A glutamate stood out on this target. It sat in a strongly acidic stretch of helix, and in the starting model the antibody's heavy-chain loops converged on it. The target was a putative PIN-family toxin from a Rubrivirga toxin-antitoxin system, and the binder was an antibody Fv. Every structure I'll describe was computed, and every change in binding reflects a prediction of how well the interface holds, with nothing measured.

Here is the target: MSSPRCVVDTNVLISAGLFRDRGPRRLVEWVIRYGTLLASEETVKEFRSRFVGRDKFDRYLPKESREEFVVEVIEDSEVVAVTTRLALCRDPDDDRFAELALDGAADVVVTGNTRDFPADIRGIPVVTPAAFVERYVGR

And here is the starting antibody: VH: EVQLVESGGGLVQPGGSLRLSCAASGFTIYSYAIHWVRQAPGKGLEWVGLIYSLVDLIIYDPKFQDRATISADNSKNTAYLQMNSLRAEDTAVYYCARRFKYSFAYWGQGTLVTVSS VL: DIQMTQSPSSLSASVGDRVTITCRASRDLGYYDNWYQQKPGKAPKVLIYYTDYLAEGVPSRFSGSGSGTDYTLTISSLQPEDFATYYCLQGYIYPATFGQGTKVEIK

Predicted structure:
């Protein structure tokens, strides 16, 4: 049984960084250990910009801790050179996750906002963190 | 195969400077952080800092920030540690390392810096 | 930054002994504790990452445990190749910090 290749959106990664004992964190840890976390230059830079570059998280974690988490997640990712351009999502900034999923040959896309995405991306399912954890991690 | 090879160590006088190299193969240093770790003879491990070109990030342990410069040449797939104003206590084996799955899974062989008059 | 206090600084043990090494962090690590083995003249080798995950190729006699500020490396039955120095490392916040090391010597 092959390890799943996973695209995880920025909000799920931020939730994993903020809350140690919740589903998003457990999902990211599982994917790093047993699967493959896919990233692109665009998704990496978005993640760092939003989680470290904004002051709104200062009251939750020091910047140095948020930076360490970002670096850890990115270092444990497979960075894919994305060339496909899509216009699938309600928020165009989320198209980069669909583009990554196609060019990275993802098995699944994980997002808390499945309504922003089509139900699948050319056969690649789009699921919530809770659905992912139930299917892969809870066993 | 991921490999890291340090070079540039040697004997240096107090107050001097030295530039260490970390040549990487099997991956691009643009996409992964390169960490520097040192170990004085008979002593423990001490993290010096990192460079991560993909996210334009360089971090130092504050103990070294005034005297160390970490850089990278992505065309040579090589990271550098420049140490200035060297003291006897900077005598150490200097390693470069890359993380995988939360930990430093890949290390070079180390290069010895001796600061002595 | 986070101070990592490792105990003991050295120990003597016989082959077959159960060995326990502890690290106490100055603050909660969120399970970002790692353990390394180092033999003289060699680079460190990762044994345990993220508290209790065994690194690839590491024998199952090695295990990790802990939470919060207190973390433990256990060797269930010490083997001749296990005489080395062991380090914990926190990867929770920059700067990354190692414990001072525990030298495990033959009795």
């Amino acid at each position: 049984m092959s390890s799943p290749r996973c695209v995880v959106d920025t909000n799920v990664l931020i939730s994993a960084g903020l809350f140690r004992d919740r589903g998003p964190r457990r999902l990211v840890e599982w994917v790093i250990r047993y699967g493959t976390l896919l990233a692109s230059e665009e998704t990496v830079k978005e993640f760092r910009s939003r989680f470290v570059g904004r002051d709104k998280f200062d009251r939750y974690l020091p910047k140095e801790s948020r930076e360490e988490f970002v670096v850890e997640v990115i270092e444990d990712s497979e960075v894919v050179a994305v060339t496909t351009r899509l216009a699938l999502c309600r928020d165009p900034d989320d198209d980069r996750f669909a583009e990554l999923a196609l060019d990275g040959a993802a098995d699944v896309v994980v997002t808390g906002n499945t309504r922003d995405f089509p139900a699948d991306i050319r056969g690649i399912p789009v699921v919530t963190p809770a659905a992912f954890v139930e299917r892969y991690v809870g066993r | 195969e991921v490999q890291l090879v340090e070079s540039g160590g040697g004997l240096v006088q107090p107050g001097g400077s030295l530039r260490l190299s970390c040549a990487a193969s099997g991956f691009t240093i643009y996409s992964y952080a390169i960490h520097w770790v040192r170990q004085a003879p008979g002593k423990g491990l001490e993290w010096v800092g990192l460079i991560y070109s993909l996210v334009d990030l360089i971090i130092y342990d504050p103990k070294f920030q005034d005297r160390a410069t970490i850089s990278a040449d992505n065309s040579k797939n090589t990271a550098y540690l420049q140490m200035n104003s060297l003291r006897a206590e900077d005598t150490a084996v200097y390693y470069c390392a890359r993380r995988f799955k939360y930990s430093f899974a890949y290390w070079g062989q180390g290069t010895l810096v001796t600061v002595s008059s | 930054d986070i101070q990592m206090t490792q105990s003991p600084s050295s120990l003597s043990a016989s082959v077959g002994d159960r060995v326990t090494i502890t690290c106490r962090a100055s603050r909660d690590l969120g399970y970002y504790d790692n353990w390394y083995q180092q033999k003289p003249g060699k680079a460190p080798k990762v044994l345990i990452y993220y508290t209790d995950y065994l690194a690839e190729g590491v024998p199952s006699r090695f295990s990790g445990s802990g939470s919060g500020t207190d973390y433990t490396l256990t060797i269930s039955s010490l083997q001749p190749e296990d005489f080395a120095t062991y380090y914990c490392l926190q990867g929770y916040i920059y700067p990354a910090t190692f414990g001072q090391g525990t030298k495990v010597e033959i009795k």

I'll number each chain sequentially, without an antibody numbering scheme. Residues labelled heavy-chain or light-chain are the antibody's, and the others are the target's. That glutamate was E75, with E68, E72 and D76 close by. Another helix offered R25, E29, I32 and R33. A script chose the replacements, each time editing the best design so far, which I'll call the incumbent.

We began with heavy-chain Y102N, in CDR-H3. The tyrosine had rested against I32 and E72, while its backbone hydrogen-bonded to E72 and D76. With this replacement, the predicted complex seemed more loosely bound. The asparagine still hydrogen-bonded to E72 and kept the backbone bond to D76, but it no longer packed against I32. A small amide probably could not cover that hydrophobic side chain as the ring had. The starting design stayed the incumbent.

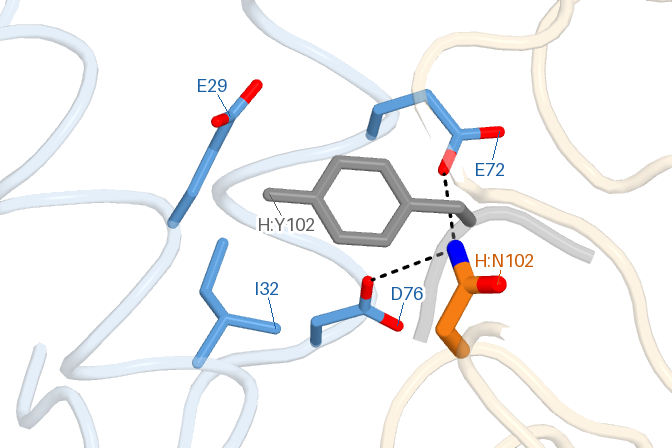
Heavy-chain Y102N beside E29, I32, E72 and D76, with the old side chain in gray, the new one in orange and target residues in blue. In every panel, a dashed line is a polar contact in that particular model; the discussion ignores those that don't recur across predictions.

The next design paired light-chain D28E, in CDR-L1, with light-chain Y53Q, in CDR-L2. The aspartate had formed a salt bridge with R20, and the tyrosine had leaned on R33. Predicted binding surpassed that of the incumbent, and both replacements were carried forward. The glutamate found no stable partner, while the glutamine touched and hydrogen-bonded to Y34. The whole pose also moved, bringing heavy-chain S31 and Y32 against V79 and costing heavy-chain R99 its salt bridges to E68 and E72. The new seating may have been the benefit, but neither replacement can be credited alone.

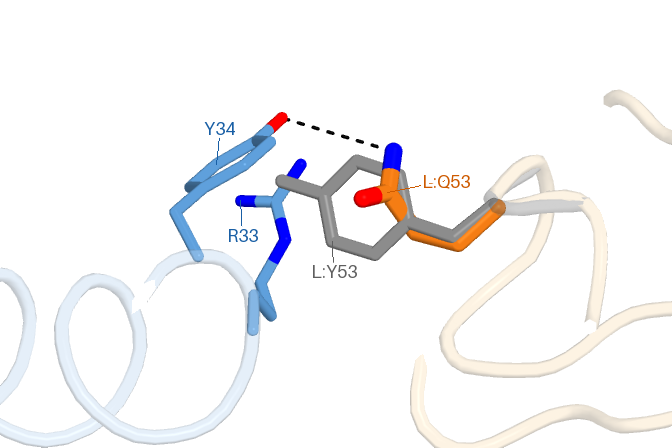
Light-chain Y53Q near R33 and Y34, with the old binder laid onto the new pose.

Then came heavy-chain Y102W with light-chain Y49W, a framework position. In the new pose, the heavy-chain tyrosine lay against I32 and R33 with its backbone bonded to D76, and the light-chain tyrosine only grazed R33. Our model suggested that the pair hindered recognition of the target, so it was dropped. The heavy-chain tryptophan packed against E29, I32 and D76 and added a hydrogen bond to D76, and the light-chain one settled on R33. Light-chain Y32 lost touch with E72. The larger rings may have crowded their neighbours, though the contacts gave no clear explanation.

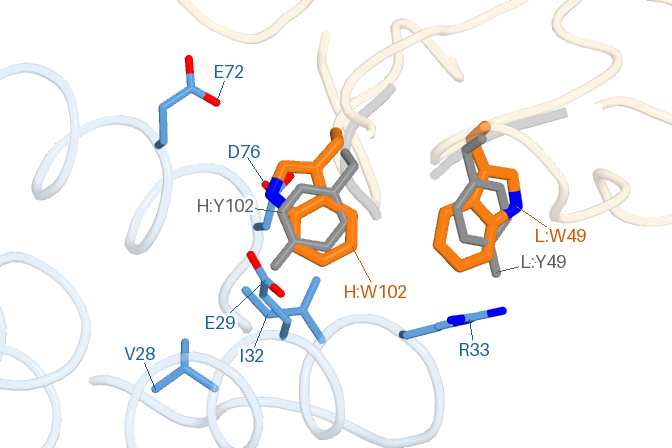
Heavy-chain Y102W and light-chain Y49W with V28, E29, I32, R33, E72 and D76.

Another design combined heavy-chain V55T, in CDR-H2, with light-chain Y94N, in CDR-L3. The valine had packed against R48 and hydrogen-bonded to it through the backbone, and the tyrosine had hydrogen-bonded to E75. With these replacements, the modelled complex seemed less tightly bound, and the incumbent stood. Threonine still touched R48 but lacked the backbone bond, and asparagine merely brushed E68. Heavy-chain Y52 also lost its packing against E75. Loosening around R48 or E75 could have been responsible.

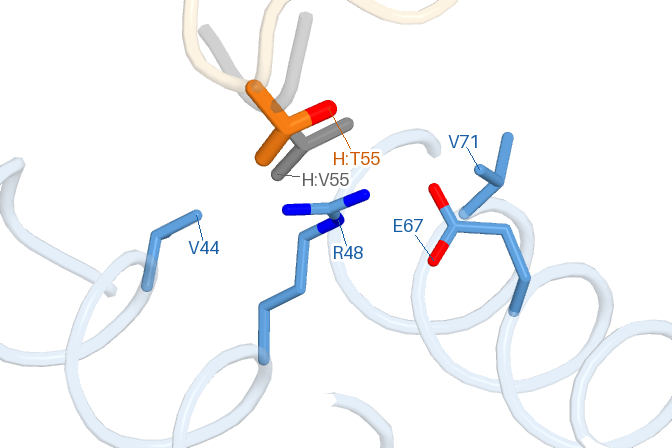
Heavy-chain V55T among V44, R48, E67 and V71.

Light-chain Q53S changed only the glutamine that had been touching and hydrogen-bonding to Y34. This variant's predicted binding exceeded the incumbent's, and it took over. The serine hydrogen-bonded to R33 instead, and light-chain Y49 now packed against R33 and bonded to its backbone. I would infer that a small polar side chain let this part of the antibody settle closer to the arginine.

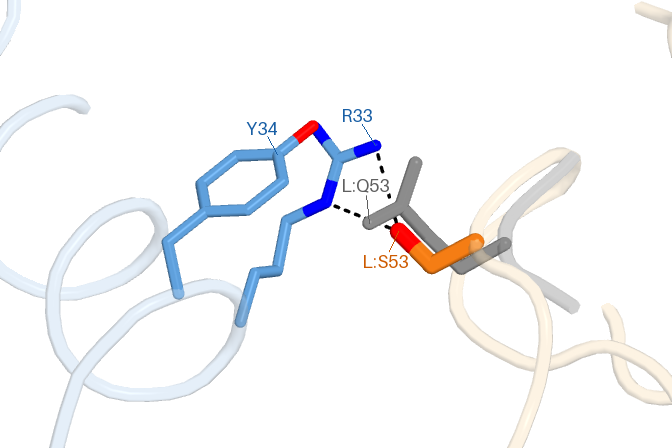
Light-chain Q53S beside R33 and Y34.

Heavy-chain V55T then appeared with light-chain S53K. The valine had lain against R48 and I74, with its backbone bond to R48, and the serine had bonded to R33. Our model suggested that this pair severely impaired recognition, and it was discarded. No reliable pose emerged, so I have no new contacts to describe. A lysine might have been repelled by R33, and threonine put a hydroxyl where a methyl group had been, but their effects could not be separated.

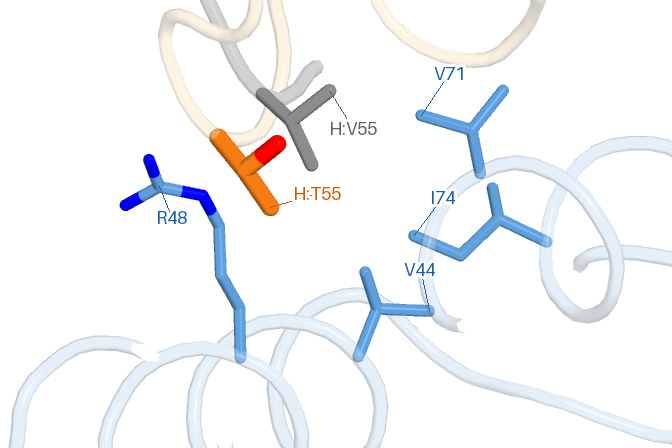
Heavy-chain V55T with V44, R48, V71 and I74.

Light-chain Y49F removed the hydroxyl from a tyrosine that had packed against R33 and hydrogen-bonded to its backbone. The computed complex seemed about as tightly bound as before, so the incumbent remained. Phenylalanine kept the packing and gave up the hydrogen bond. That bond apparently contributed little, and a ring of this size was enough.

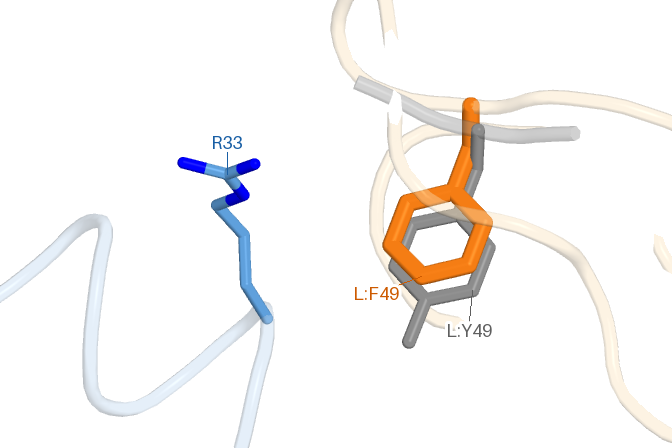
Light-chain Y49F next to R33.

The following design carried light-chain Y32P and Y94D. The first tyrosine, in CDR-L1, had hydrogen-bonded to R25 and E29, and the second had touched E68 and bonded to E75. Predicted binding resembled that of the incumbent, which kept its place. Neither new residue held a lasting contact, but light-chain Y31 reached E72, light-chain Y92 reached V71, and heavy-chain F100 reached D76. Those gains may have offset the losses, or the original bonds may have been worth little.

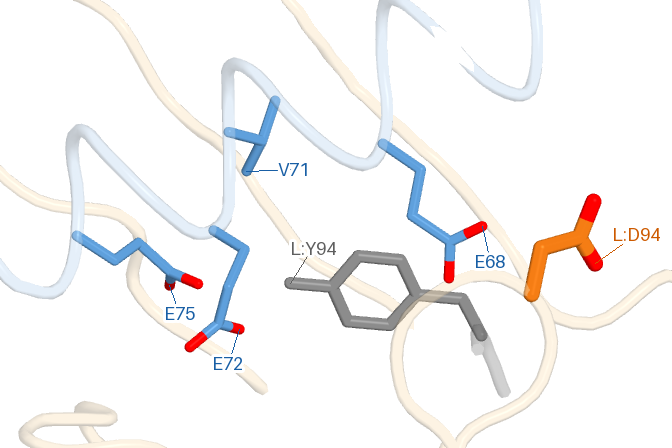
Light-chain Y94D near E68, V71, E72 and E75.

Heavy-chain Y102R replaced a ring that now lay across E29, I32 and R33, its backbone still bonded to D76. Our model suggested that the replacement weakened recognition, and it was not kept. The arginine did form salt bridges with E72 and D76, but it left the helix carrying I32. Light-chain Y32 also lost its bonds to R25 and E29, and light-chain Y49 its bond to R33. Pairing charges apparently could not make up for the tyrosine's fit against that helix.

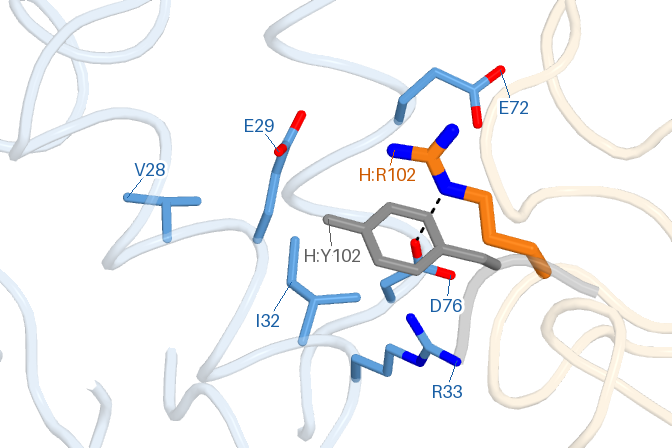
Heavy-chain Y102R with V28, E29, I32, R33, E72 and D76.

Light-chain S53L put a hydrophobic side chain where serine had hydrogen-bonded to R33. With leucine, the predicted complex seemed more loosely bound, and serine stayed. The leucine packed against R33 and Y34 but could offer no side-chain hydrogen bond, and heavy-chain Y102 slipped away from E29 and R33. This again suggested that the spot suited something small and polar.

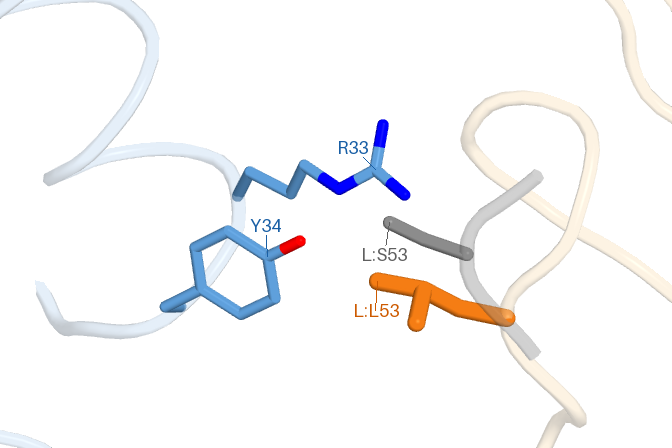
Light-chain S53L beside R33 and Y34.

In CDR-H3, heavy-chain R99I came together with heavy-chain F100H. The arginine had packed against E75 and formed salt bridges with E72, E75 and D76, while the phenylalanine had hardly reached D76. Modelled binding surpassed that of the incumbent, and this became the design to beat. Isoleucine kept only the packing against E75, and histidine stayed at the fringe of D76. The contacts did not explain the gain. Burying charges carries a cost in lost water, which the salt bridges may not have repaid, but the histidine could have contributed too.

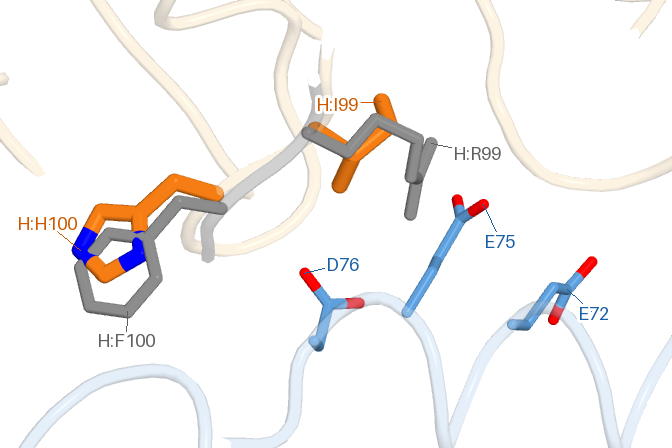
Heavy-chain R99I and F100H with E72, E75 and D76.

Light-chain Y92H altered a CDR-L3 tyrosine that had rested on R20. Our model suggested that recognition was essentially unaffected, and the incumbent was retained. The histidine hydrogen-bonded to E72 instead, and the backbone of light-chain Y94 gained a bond to E68. It looked like an exchange of contacts of similar worth.

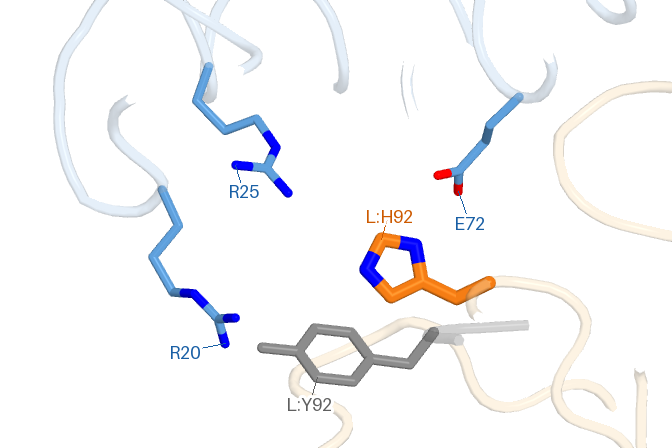
Light-chain Y92H among R20, R25 and E72.

Light-chain Y32I was then combined with light-chain Y50F. Both tyrosines had packed against E29 and hydrogen-bonded to it, with the first also bonding to R25 and the second, in CDR-L2, lying against R33. With these replacements, the computed complex seemed less tightly bound, so neither was adopted. Isoleucine only skimmed E72, phenylalanine kept its packing without the bond, and heavy-chain Y102 lost contact with E29. Light-chain Y32 had been replaced earlier, in a different pairing, with no net cost, so the trouble may have been removing both hydroxyls from E29 together.

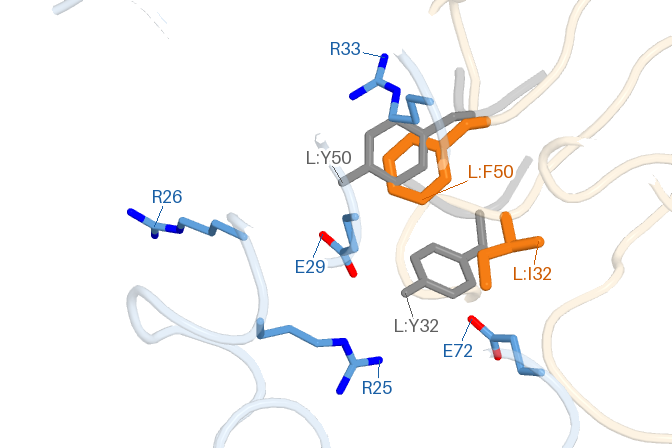
Light-chain Y32I and Y50F with R25, R26, E29, R33 and E72.

Heavy-chain Y52R replaced a CDR-H2 tyrosine that had lain against I74 and E75 and hydrogen-bonded to the backbone of I74. Predicted binding trailed far behind that of the incumbent. The arginine touched the same residues and even formed a salt bridge with E75, but the bond to I74 was gone. A flexible, charged side chain was probably a poor substitute for a rigid ring bonded to the target's backbone.

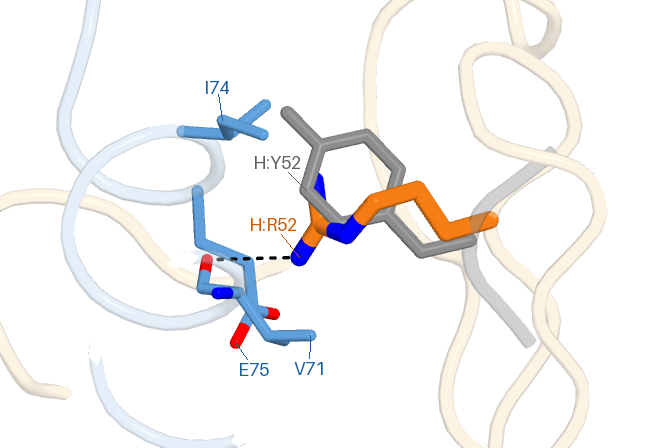
Heavy-chain Y52R beside V71, I74 and E75.

The best design overall therefore carried heavy-chain R99I and F100H with light-chain D28E and Y53S. It was predicted to bind far better than the starting antibody, and its interface was modelled with confidence.

Here is its sequence: VH: EVQLVESGGGLVQPGGSLRLSCAASGFTIYSYAIHWVRQAPGKGLEWVGLIYSLVDLIIYDPKFQDRATISADNSKNTAYLQMNSLRAEDTAVYYCARIHKYSFAYWGQGTLVTVSS VL: DIQMTQSPSSLSASVGDRVTITCRASRELGYYDNWYQQKPGKAPKVLIYYTDSLAEGVPSRFSGSGSGTDYTLTISSLQPEDFATYYCLQGYIYPATFGQGTKVEIK

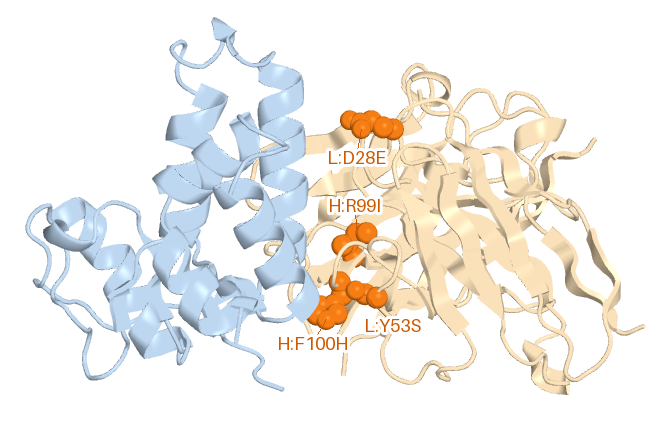
The whole final complex, with the target in pale blue, the binder in pale orange and the side chains that differ from the start as orange spheres.

So what did this target want? The predictions favored tyrosine at heavy-chain 52, against I74 and E75, and at heavy-chain 102, across E29, I32 and R33. Around R33 they favored a small polar serine at light-chain 53 over glutamine or leucine, and accepted either tyrosine or phenylalanine at light-chain 49. They also supported keeping hydrogen-bond donors on E29, as light-chain Y32 and Y50 provided, and valine at heavy-chain 55 against R48, although those positions were only changed in pairs. Light-chain 92 and 94 seemed more forgiving.

Above all, the predictions argued against adding arginine simply because the surface was acidic. At heavy-chain 52 and 102, it made salt bridges and still lowered predicted binding, and the best design had given up heavy-chain R99 for isoleucine, with histidine alongside. What they favored around E75 and I32 was close packing by uncharged side chains, supported by well-placed hydrogen bonds.